The target is the VCBS repeat-containing protein from Bdelloidea.

Target sequence: MAQTTYSTDSGPFGMTVVDVNNDSKPDIIVTNLKSNTISVFLNIGNGRFTAQTTYSVGTSPNSVKVVDVNNDSKPDIIVSNVFDNNVGVLLNIGNGTFTAQTTYSTGAGPYNVVINDVNNDGKPDIIVPNSGSNNVGVLLNIGNGTFTSQTTYSTGIHPYSVEVIDVNKDG

Starting binder sequence: QSREEEERIVERQRKRVEELLGKRLSEPAVAGIRFLFRLYAENLGGNWKEAEELFYKMAEKNPEKFRAYLEAYERLAQ

Every structure and binding outcome here was computed, not measured.

## Round 1: Tyr69Ile

Tyr69Ile replaced a ring on the binder's fourth helix with a branched aliphatic side chain. The starting design could not be placed reliably on the target, so the tyrosine's contacts were unknown. Compared with the start, the substitution produced looser predicted binding. The variant's placement was also uncertain, leaving no structural explanation.

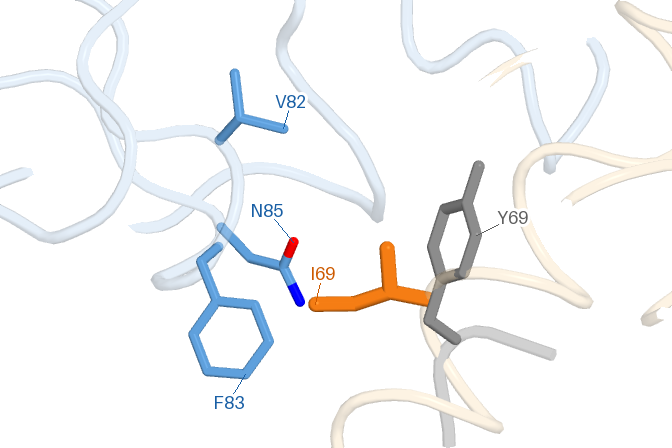
Tyr69Ile near target Val82, Phe83 and Asn85, with the old binder overlaid on the new pose (old side chain gray, new orange, target residues blue). Dashes in these pictures mark polar contacts in a single prediction; a bond that most other predictions lack is treated as absent in the text.

## Round 2: Phe35His

Phe35His put a smaller, polar ring on the binder's second helix, where the phenylalanine had no established partners. The model rated binding about the same. Neither version docked convincingly, and the start remained the best design so far.

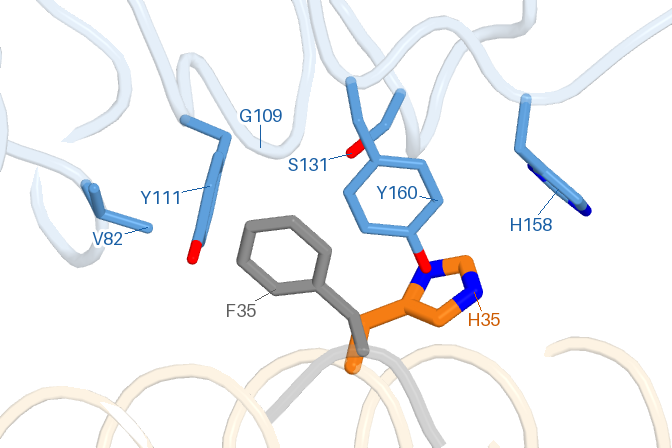
Phe35His near target Val82, Gly109, Tyr111 and Ser131.

## Round 3: Tyr69Arg

Tyr69Arg gave the binder a flexible, positive side chain at a position still without known contacts. Owing to this substitution, the predicted complex weakened. No dependable pose showed why, and the tyrosine stayed.

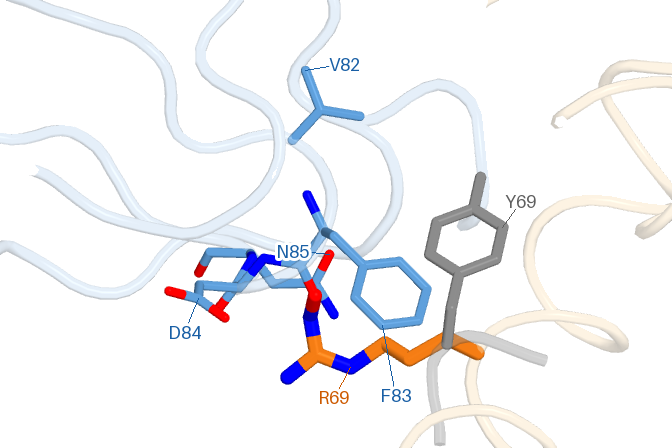
Tyr69Arg near target Val82, Phe83, Asp84 and Asn85.

## Round 4: Asn43Arg

Asn43Arg lengthened a side chain on the binder's second helix whose partners were likewise undefined. The effect on predicted binding was positive, and the substitution was carried forward. The binder now had a credible pose, with the arginine hydrogen-bonded to the backbone of target Phe13, Thr31 and Pro61 and to the side chains of Thr31 and Asn62. It also lay against target Phe13, Leu33 and Asn62. Its reach and multiple hydrogen-bond donors probably suited this polar site.

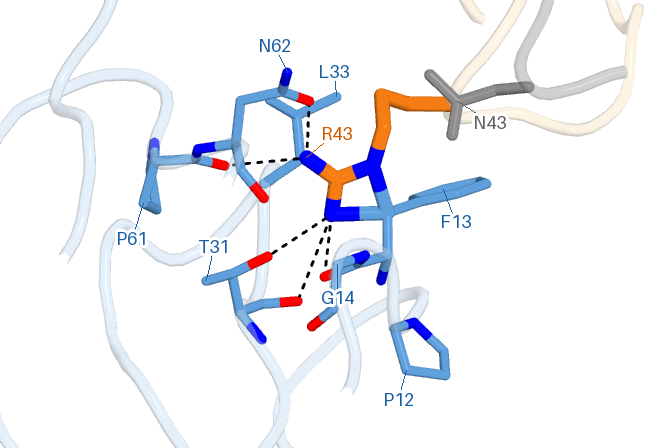
Asn43Arg among target Phe13, Thr31, Leu33, Pro61 and Asn62.

## Round 5: Tyr69Ser/Ala72Tyr

Tyr69Ser/Ala72Tyr moved an aromatic ring about a turn along the binder's fourth helix. Tyr69 had rested on target Phe83, while Ala72 grazed target Ala108 and Gly132. Against the best design so far, the pair produced far looser predicted binding, and reliable placement was lost. Lost ring packing, crowding at position 72 or both could have been responsible.

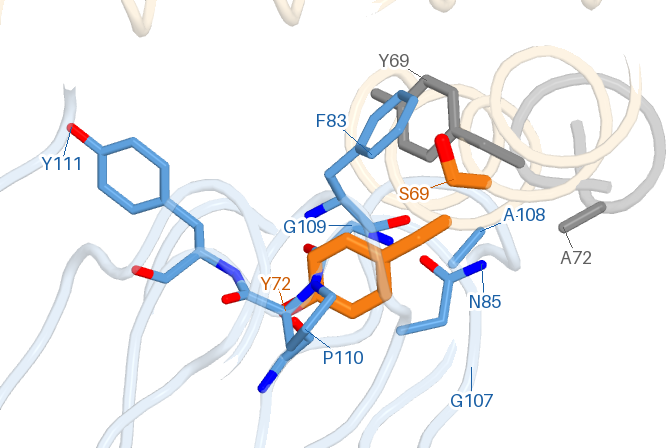
Tyr69Ser/Ala72Tyr overlaid on the earlier design's pose, near target Phe83, Ala108, Gly109 and Tyr111.

## Round 6: Leu76Ala

Leu76Ala trimmed a residue late in the binder's fourth helix that touched target Ser133. The model indicated a stronger interface, and the substitution was kept. Alanine met the same serine, so the contacts did not explain the gain, although a methyl group may have fitted more easily against this polar spot.

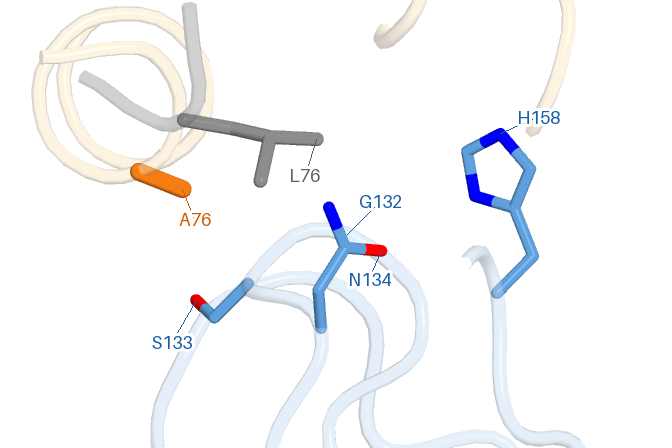
Leu76Ala near target Gly132, Ser133 and Asn134.

## Round 7: Leu39Gln

Leu39Gln introduced an amide on the binder's second helix, where leucine nestled against target Asn62, Val82 and Tyr111. With this substitution the modelled complex weakened, so leucine stayed. Glutamine kept those neighbors and added a hydrogen bond to the backbone of target Ser60. That bond probably did not repay the cost of stripping water from an amide in a partly hydrophobic site.

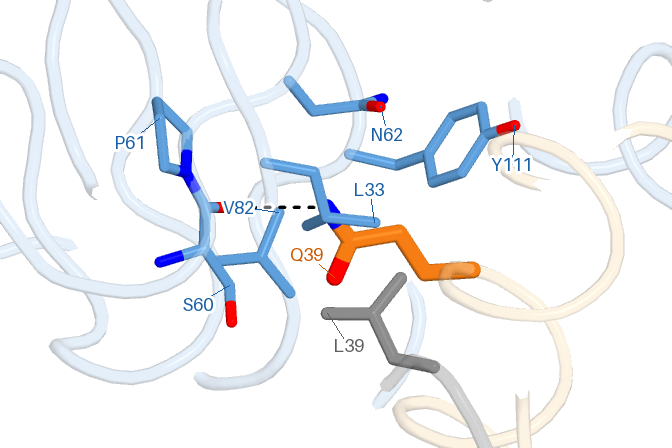
Leu39Gln among target Ser60, Asn62, Val82 and Tyr111.

## Round 8: Arg43Asn

Arg43Asn restored the binder's original residue, now alongside Ala76. The arginine had hydrogen-bonded to target Thr31, Pro61 and Asn62 and touched Leu33. The effect on predicted binding was roughly neutral, and Arg43 was retained. Asparagine bonded to target Asn62 and the Gly11 backbone while contacting Ser10, Gly11 and Leu33. These interactions may have compensated, making arginine dispensable in this background.

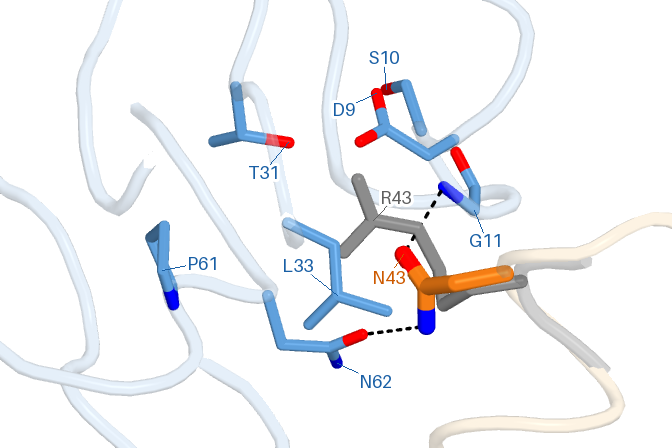
Arg43Asn among target Ser10, Gly11, Thr31, Leu33 and Asn62.

## Round 9: Met58Val/Tyr73Phe

Met58Val/Tyr73Phe altered the binder's third and fourth helices. Met58 had only brushed target Lys34, Asn36, Thr59 and Phe83, while Tyr73 lay on target Ala108 and Gly132. Together the substitutions produced tighter predicted binding than the best design so far, and both were adopted. Valine settled against target Thr59 and Phe83, and phenylalanine kept the tyrosine's partners. Firmer packing at 58 or shedding a hydroxyl at 73 may have helped, but neither was tested alone.

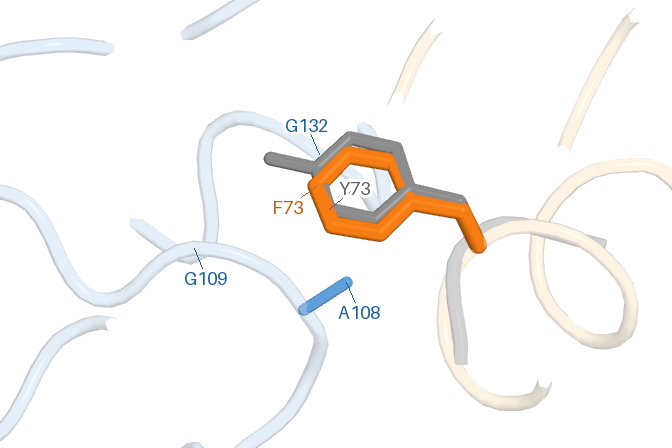
Tyr73Phe beside target Ala108, Gly109 and Gly132.

## Round 10: Tyr40Phe/Arg43Asn

Tyr40Phe/Arg43Asn removed a hydroxyl and a charge from the binder's second helix. Tyr40 had contacted target Leu33 and Ser60, hydrogen-bonding to the latter. Arg43 had leaned on target Phe13 and Leu33 and bonded to Asn62. The model showed a far weaker interface, with no trustworthy pose. Since Arg43Asn alone had been tolerated, the missing hydroxyl was a plausible cause, but the background had changed and the losses may have compounded.

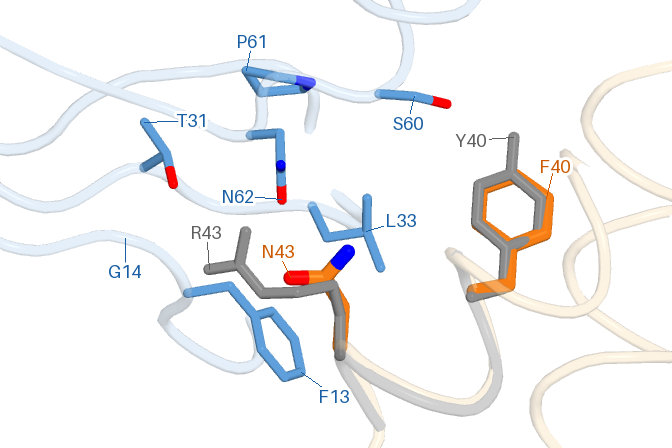
Tyr40Phe/Arg43Asn overlaid on the earlier design's pose, near target Phe13, Leu33, Ser60 and Asn62.

## Round 11: Phe35Tyr

Phe35Tyr added a hydroxyl to a binder ring that now sat against target Val82, Gly109, Tyr111 and Ser131. As a result, the predicted complex weakened. Of those partners only Tyr111 remained, and the binder shifted, bringing its Leu39, Tyr40 and Leu54 onto target Phe13. Binder Leu39 left target Val82, and binder Tyr40 lost its hold on target Ser60. The site apparently could not accommodate the hydroxyl in the earlier orientation.

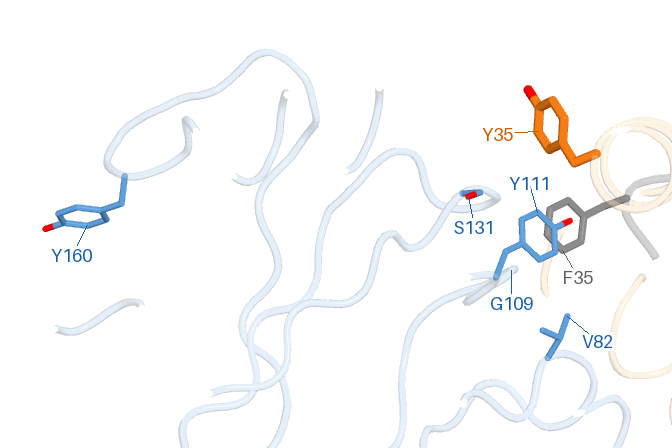
Phe35Tyr near target Val82, Gly109, Tyr111 and Ser131.

## Round 12: Phe73Lys

Phe73Lys placed a charge where the binder's ring had covered target Ala108 and Gly132. The effect on predicted binding was strongly negative. Lysine only skimmed target Tyr111, Ser131, Gly132 and Tyr160. The binder moved, and although it found other contacts, its Phe35 left target Gly109 and Ser131 and its Leu39 left target Val82. A flat, nonpolar face probably suited the small residues of this patch better than a mobile, charged chain.

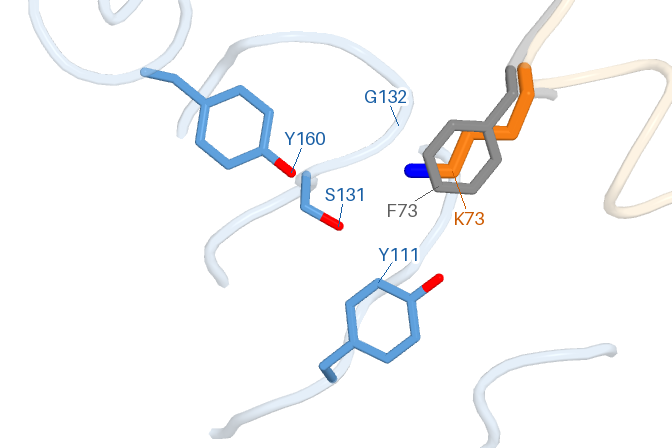
Phe73Lys near target Tyr111, Ser131, Gly132 and Tyr160, with the old binder overlaid on the new pose.

## Round 13: Phe35Val/Glu50Met

Phe35Val/Glu50Met removed the binder ring that met target Val82, Gly109, Tyr111 and Ser131, along with a third-helix salt bridge to target Lys34. The pair produced much looser predicted binding than the best design so far. In a displaced pose, valine touched target Tyr111 and His158, and methionine found no lasting partner. Binder Tyr40 lost target Ser60, while binder Lys57 approached the similarly charged target Lys34. Poorer packing and charge repulsion may both have contributed.

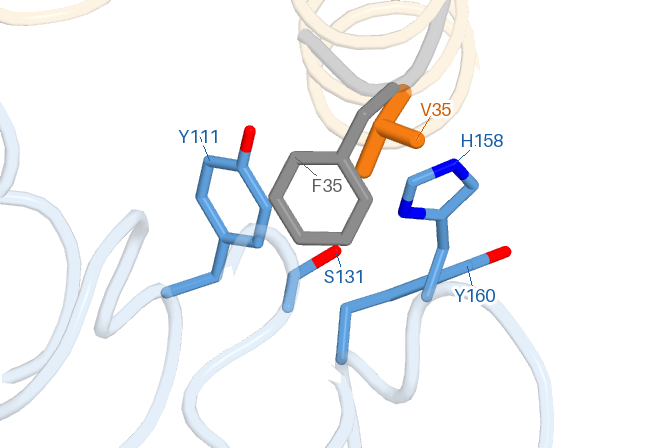
Phe35Val near target Tyr111, Ser131 and His158, with the old binder overlaid on the new pose.

## Round 14: Phe66Met

Phe66Met exchanged a ring on the binder's fourth helix, in contact with target Phe83, for a flexible hydrophobic chain. According to the model, this strengthened the interface, and it was carried forward. Methionine touched the same residue, so the contacts gave no clear reason. It may have molded more readily around the target's ring.

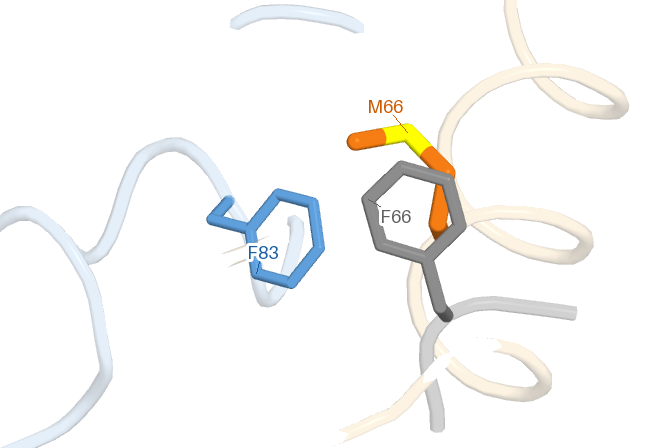
Phe66Met beside target Phe83.

## Round 15: Phe35Lys/Arg43Asp

Phe35Lys/Arg43Asp added one charge and reversed another on the binder's second helix. Phe35 had lain against target Gly109, Tyr111 and Ser131. Arg43 had hydrogen-bonded to target Phe13, Thr31, Pro61 and Asn62 and touched Leu33. Owing to the pair, the computed complex weakened greatly.

Lysine contacted target Tyr111 and His158 and bonded to Ser131, but aspartate kept only packing against target Phe13, presumably because it could not donate hydrogen bonds. Binder Tyr69 gained target Val82, while binder Glu42, Leu44 and Glu50 lost interactions with target Tyr111, Leu33 and Lys34, respectively. The decline could not be assigned to either substitution alone.

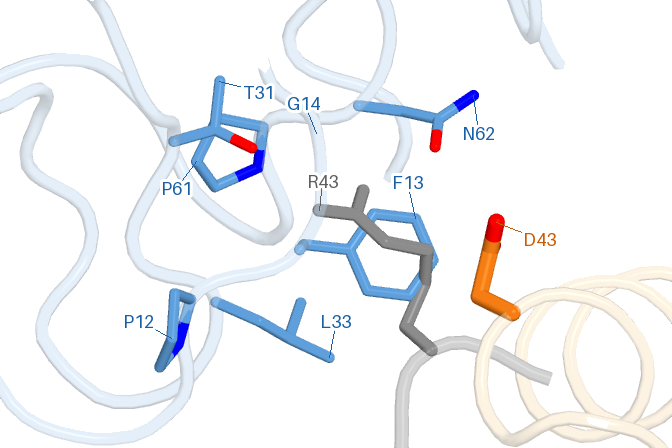
Arg43Asp among target Phe13, Thr31, Leu33, Pro61 and Asn62.

## The resulting design

The best design overall carried Asn43Arg/Met58Val/Phe66Met/Tyr73Phe/Leu76Ala. It had a confidently modelled interface and far better predicted binding than the start.

Final binder sequence: QSREEEERIVERQRKRVEELLGKRLSEPAVAGIRFLFRLYAERLGGNWKEAEELFYKVAEKNPEKMRAYLEAFERAAQ

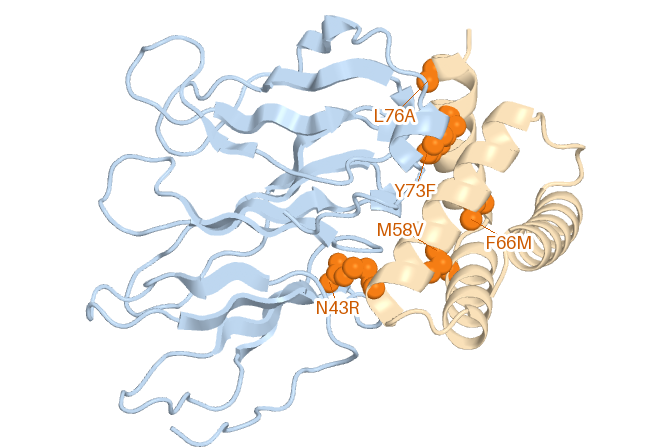
The whole final complex, with the target pale blue, the binder pale orange and side chains that differ from the start as orange spheres.

## What this target wants

The predictions favored a second helix that combined hydrophobic packing with well-placed hydrogen bonds. Binder Phe35 and Leu39 supplied nonpolar surface around target Tyr111, binder Tyr40 offered a hydroxyl to target Ser60, and binder Arg43 reached the backbone and polar side chains around target Thr31 and Asn62. Asparagine served about as well at 43 in one background.

Around target Phe83, the preferred arrangement was a cluster of compact Val58, flexible Met66 and aromatic Tyr69 from the binder. Farther along, it placed binder Phe73 over target Ala108 and Gly132, and the small binder Ala76 against target Ser133. Salt bridges joined binder Glu50 to target Lys34 and binder Lys65 to target Asp84, though neither was tested in isolation.

In the binder, the predictions disfavored tyrosine at 35, glutamine at 39, lysine at 73 and, without reliable poses, isoleucine or arginine at 69. They also weighed heavily against Tyr69Ser/Ala72Tyr, Tyr40Phe/Arg43Asn, Phe35Val/Glu50Met and Phe35Lys/Arg43Asp, each judged as a pair.